Scientist: The target is a retrotransposon Copia-like N-terminal domain-containing protein from Prunus.

Target sequence: MDRNNYLCWKTQFQDILEIHDLEEVVKSDARPDKKLADGSINPAYSKDKLVLSWIKATSSPQIKTLLIPCKTASEAWSLLGKRLSPLSKTYVRTLRDQIRTLKKESENMVAEYLMHAKSLYDSLVAAGSQMTNEELIKYILDGLGHDYKEFTTSLPLRSSLSFDGFYDLLRRNN

Starting minibinder: MSRSLKERIAEARERAIEKDLDAEEIFEALISVVESDDDDDDDDSAEGIFVSDMARMRYRFQYPQ

All structures and outcomes here are computed predictions, with no binding measured. What does F50L, in the binder's third helix, do?

Colleague: The modelled interaction gets stronger, and this variant becomes the reference, the design that later substitutions build on. Leucine keeps phenylalanine's contacts with target His20, Leu22 and Trp54 but gives up target Ile16 and Leu50. The smaller side chain may fit this largely hydrophobic patch more comfortably.

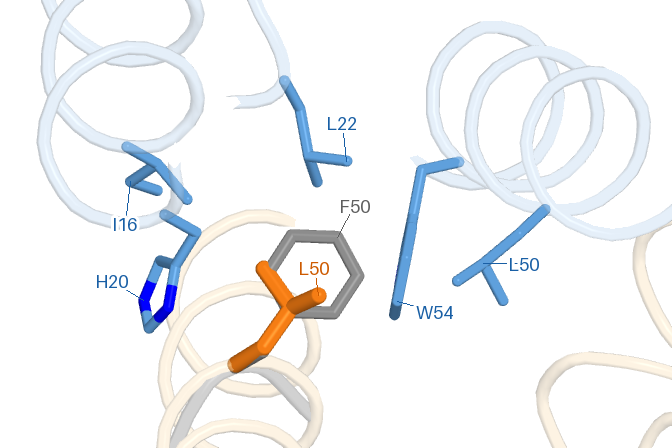
F50L is shown with the old side chain gray, the new one orange, and target Ile16, His20, Leu22, Leu50 and Trp54 blue. Throughout, dashed lines are the polar contacts of just the one model drawn; the description keeps to bonds found in a majority of the models.

Scientist: What about E14D in the first helix with E24D in the second?

Colleague: The pair outperforms the reference in silico and is carried forward. Binder Asp14 still touches target Ile41 and adds a hydrogen bond to target Ser46, while binder Asp24 preserves the salt bridge to target Lys64. Shorter acids may let the surfaces settle together, though neither substitution can be credited alone.

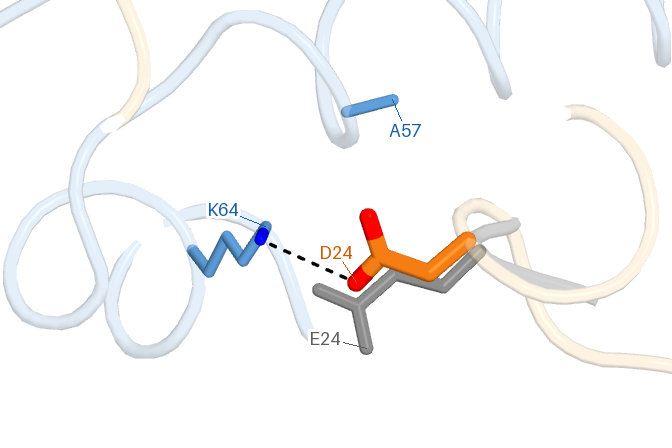
E24D is shown beside target Ala57 and Lys64.

Scientist: And L50F with F61H, both in the third helix?

Colleague: That variant underperforms badly in silico and is dropped. No reliable binding arrangement emerges, so its contacts are unknown. In the reference, binder Phe61 rests against target Met1, Asn5, Cys8, Trp9 and Gln12. The more polar histidine may suit that site poorly, but the earlier gain at binder position 50 is also undone.

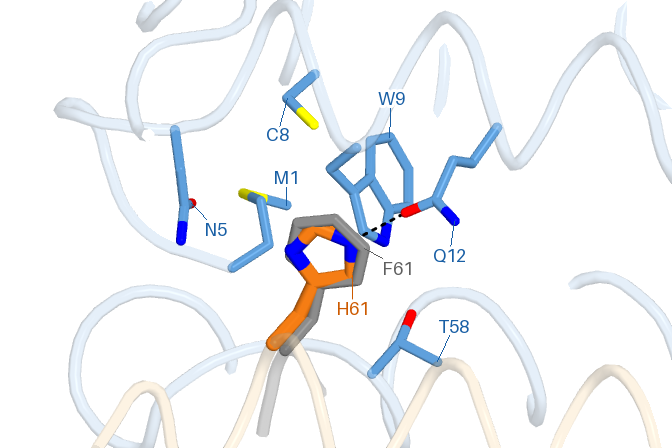
F61H is shown with target Met1, Asn5, Cys8, Trp9 and Gln12.

Scientist: What happens with E18D in the first helix?

Colleague: The modelled interaction is essentially unchanged, so the reference stays. Either acid forms a salt bridge with target Lys35.

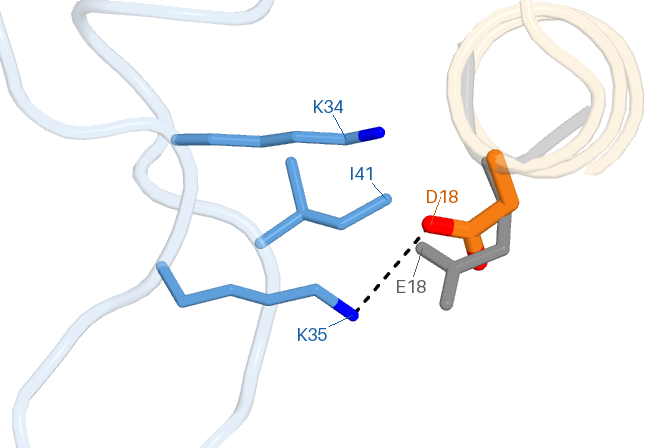
E18D is shown near target Lys34, Lys35 and Ile41.

Scientist: How does D14E with F61N fare?

Colleague: The modelled interaction gets much weaker, and neither is kept. The binder's placement is too uncertain to read contacts from. Losing the aromatic ring beside target Trp9 is a plausible cause, although the aspartate that bonds to target Ser46 goes too.

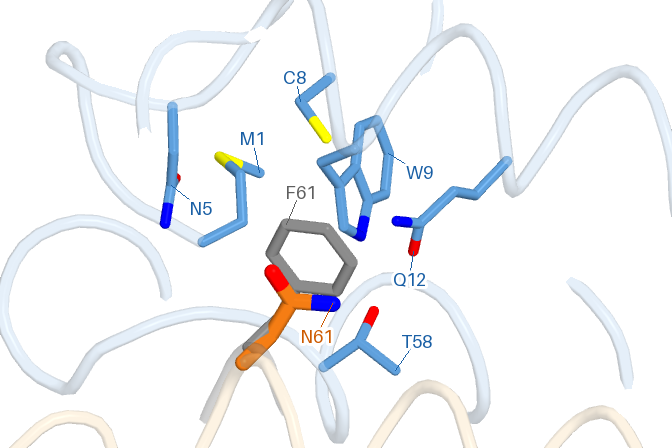
F61N is shown among target Met1, Asn5, Cys8, Trp9 and Gln12.

Scientist: Suppose F61N comes with M57V, a helical turn away?

Colleague: This also underperforms by a wide margin in silico and is discarded. Binder Met57 reaches target Trp9, Gln12, Phe13, Ile16 and Thr58, whereas valine reaches only Thr58. Binder Asn61 keeps the backbone hydrogen bond to target Met1 and bonds to target Gln12, but loses target Asn5 and Cys8. This region seems to favor large nonpolar side chains, though neither substitution is isolated.

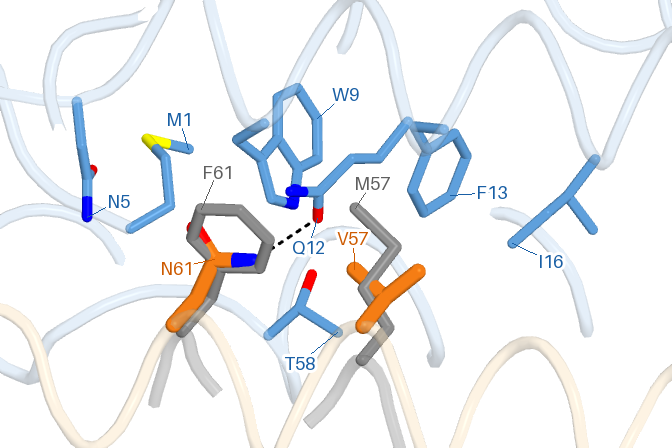
F61N and M57V are shown with target Met1, Asn5, Trp9, Gln12, Phe13, Ile16 and Thr58.

Scientist: What about R13L in the first helix with A23D in the second?

Colleague: The modelled interaction gets stronger, making this the new reference. Binder Ala23 simply touches target Ser53 and Lys56; aspartate adds salt bridges to target Lys49 and Lys56 and contact with Leu52. Binder Leu13 gives up arginine's hydrogen bond to target Ser46 but still lies against it and target Leu50. Binder Leu30 and Leu50 now meet that target leucine too. An acid between lysines is an appealing explanation, but R13L may contribute.

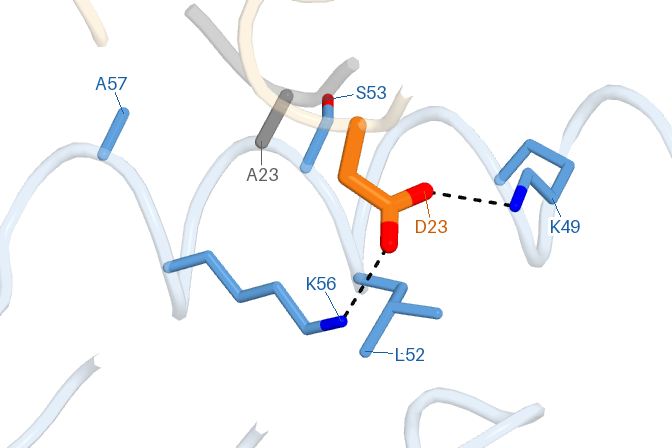
A23D is shown with target Lys49, Leu52, Ser53 and Lys56.

Scientist: And S52K in the third helix with Q62I in the loop after it?

Colleague: The variant underperforms sharply in silico, so the reference holds. Binder position 52 has no lasting target contact either way, while isoleucine at 62 gains contacts with target Thr58 and Ser59 that glutamine lacks. Yet binder Leu13, Leu30 and Leu50 all lose target Leu50. The binder may shift away from that hydrophobic cluster, though the contacts don't show why.

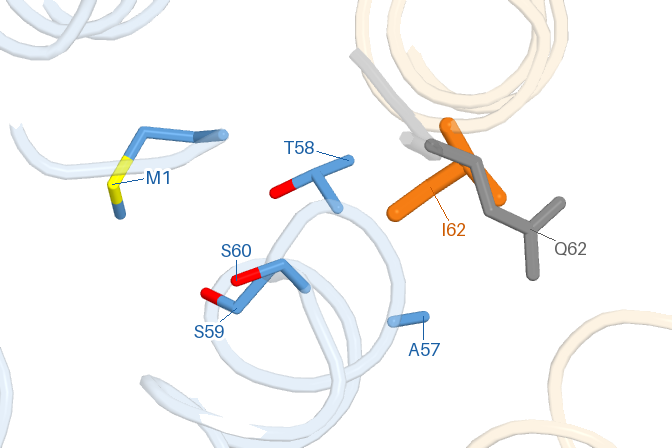
Q62I is shown near target Thr58, Ser59 and Ser60.

Scientist: What do V34L in the second helix and P64G in the tail do?

Colleague: They perform about level with the reference in silico and are not adopted. Neither position engages the target consistently, before or after.

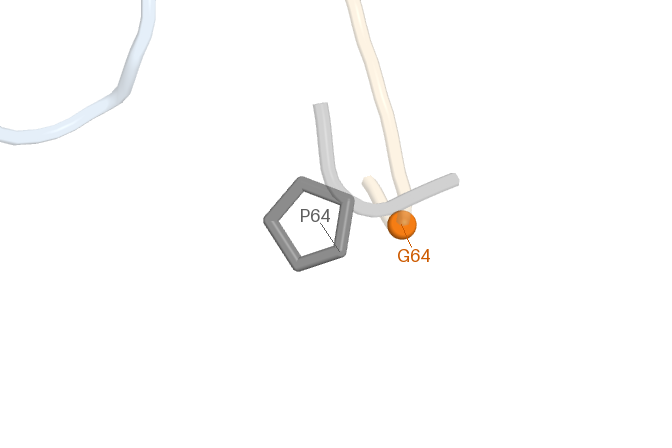
P64G is shown with the old binder laid onto the new pose and no target residue close enough to draw.

Scientist: How about A46D in the third helix?

Colleague: The modelled interaction stays about the same, and binder Ala46 remains. Alanine only grazes target His20, while aspartate hydrogen-bonds to it. The new bond may merely repay the cost of taking water away from the acid.

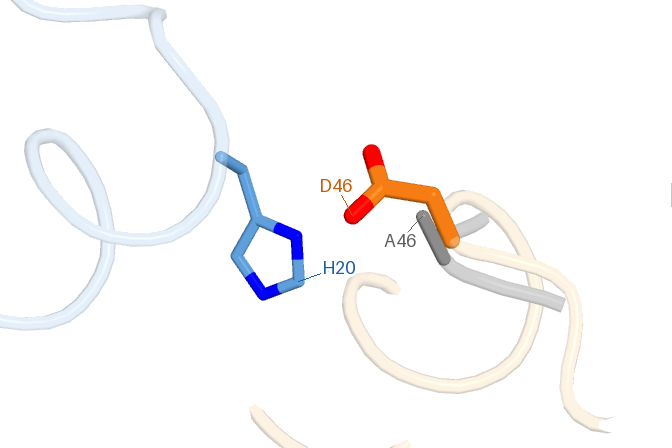
A46D is shown beside target His20.

Scientist: What does E18D do on the current reference?

Colleague: Again it makes no appreciable difference in silico, and binder Glu18 is retained. The salt bridge to target Lys35 survives the shortening.

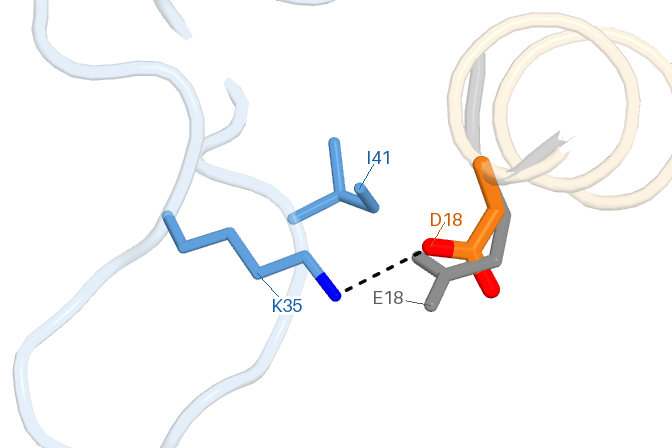
E18D is shown with target Lys35 and Ile41.

Scientist: And L13R together with R58Y in the third helix?

Colleague: The modelled interaction gets far weaker, so both are rejected. Binder Arg13 regains its hydrogen bond to target Ser46, but binder Asp14 loses its own, and binder positions 13, 30 and 50 part from target Leu50. Binder Tyr58 touches target Ala57 just as arginine does. Disruption of the leucine cluster may be responsible, with either substitution contributing.

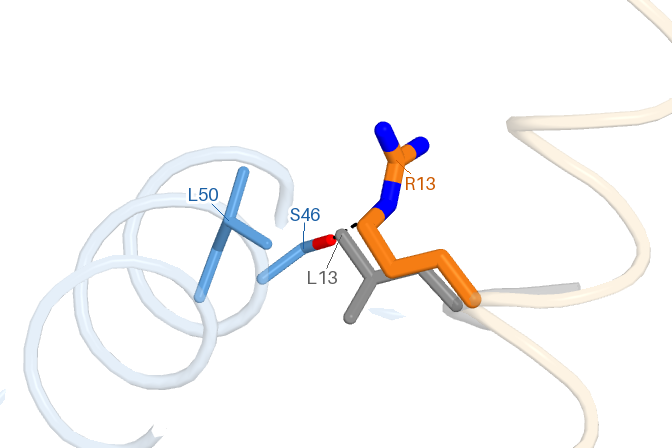
L13R is shown next to target Ser46 and Leu50.

Scientist: What if E18D is paired with D23S?

Colleague: That underperforms in silico and is set aside. Binder Asp18 still pairs with target Lys35. Binder Ser23 touches target Ser53 and Lys56 but cannot form aspartate's salt bridges, and binder Leu30 and Leu50 lose target Leu50. Since E18D alone is neutral, D23S is the likely cause.

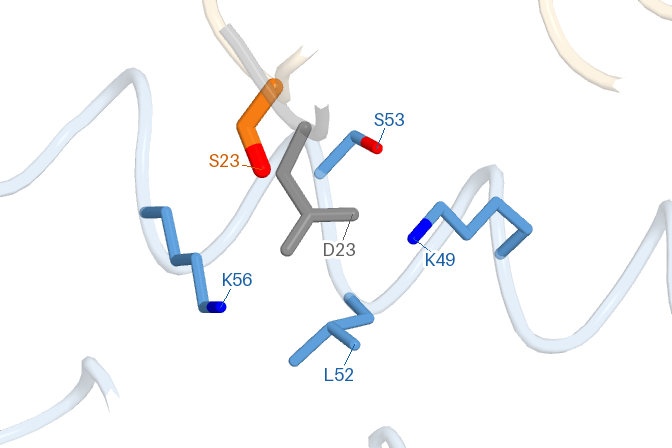
D23S is shown with target Lys49, Leu52, Ser53 and Lys56.

Scientist: What does reversing the charge with E18R do?

Colleague: The variant roughly matches the reference in silico and is not kept. Arginine replaces the salt bridge with a like charge near target Lys35 and leans on target Ile41, while binder Asp14 loses its bond to target Ser46. The Lys35 salt bridge apparently contributes little, or the new contact offsets its loss.

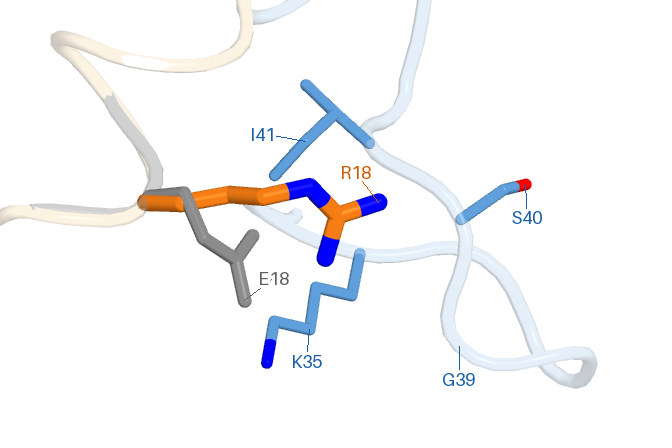
E18R is shown near target Lys35, Gly39, Ser40 and Ile41.

Scientist: And D23Q with A46S?

Colleague: The modelled interaction gets much weaker, leaving the reference in place. Binder Ser46, like alanine, hardly reaches target His20. Binder Gln23 stays against target Ser53 and Lys56 but loses the salt bridges, and binder Leu13 and Leu30 slip off target Leu50. Alongside the serine result, this suggests that position 23 needs negative charge as well as polarity, though A46S could share the blame.

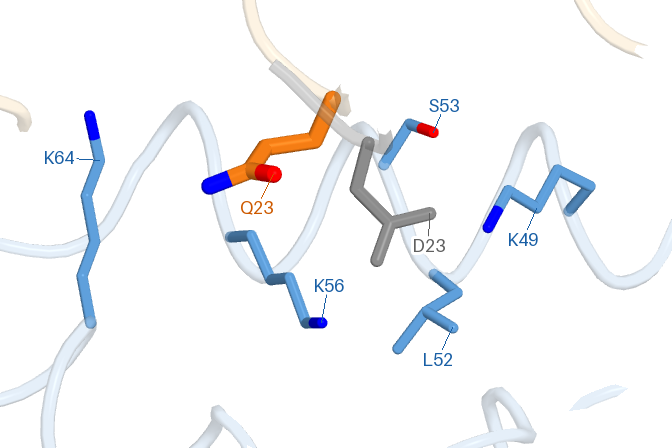
D23Q is shown with target Lys49, Leu52, Ser53, Lys56 and Lys64.

Scientist: What about D14Y with R58Y?

Colleague: The pair underperforms in silico and is not taken forward. Binder Tyr14 keeps contact with target Ile41 but loses the hydrogen bond to target Ser46, and binder Tyr58 still meets target Ala57. Elsewhere, binder Phe61 loses its backbone bond to target Met1. The bulky rings may disturb the fit, but their effects cannot be separated.

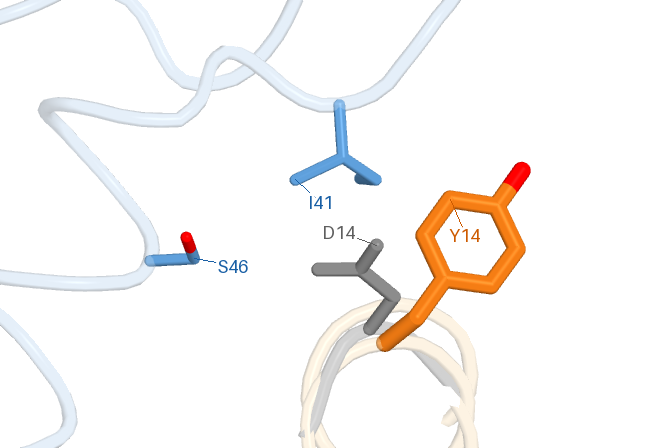
D14Y is shown beside target Ile41 and Ser46.

Scientist: Which design comes out best overall?

Colleague: The one carrying R13L, E14D, A23D, E24D and F50L. It far outperforms the starting design in silico, and its interface is predicted with confidence.

Final sequence: MSRSLKERIAEALDRAIEKDLDDDEIFEALISVVESDDDDDDDDSAEGILVSDMARMRYRFQYPQ

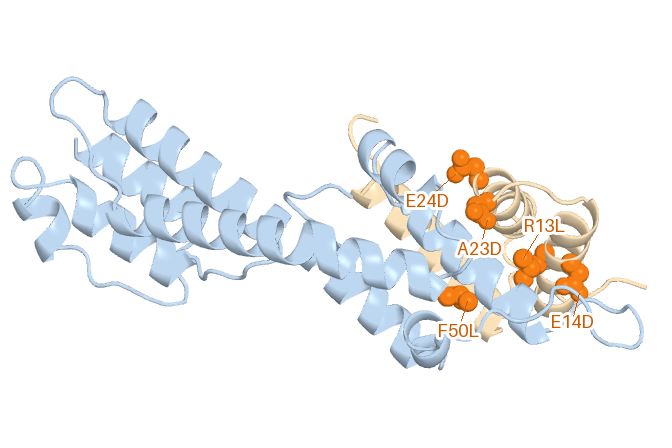
The final complex is shown with the target pale blue, the binder pale orange, and side chains that differ from the start as orange spheres.

Scientist: So what does this target want from a binder?

Colleague: The predictions favor a hydrophobic center bordered by short acids. Binder leucines at 13, 30 and 50 gather with Met54 around target Leu50, while binder Met57 and Phe61 supply large nonpolar side chains near target Trp9. Aspartate suits binder position 23, between target Lys49 and Lys56. Aspartates at 14 and 24, facing target Ser46 and Lys64, are favored as a pair. Binder positions 18, 34, 46 and 64 look more tolerant.

The predictions argue against neutralizing binder Asp23 or shrinking Met57 and Phe61, and tentatively against tyrosine at 14 or 58, though all that evidence comes from paired substitutions. They also disfavor gaining contacts at the edge while loosening the cluster around target Leu50.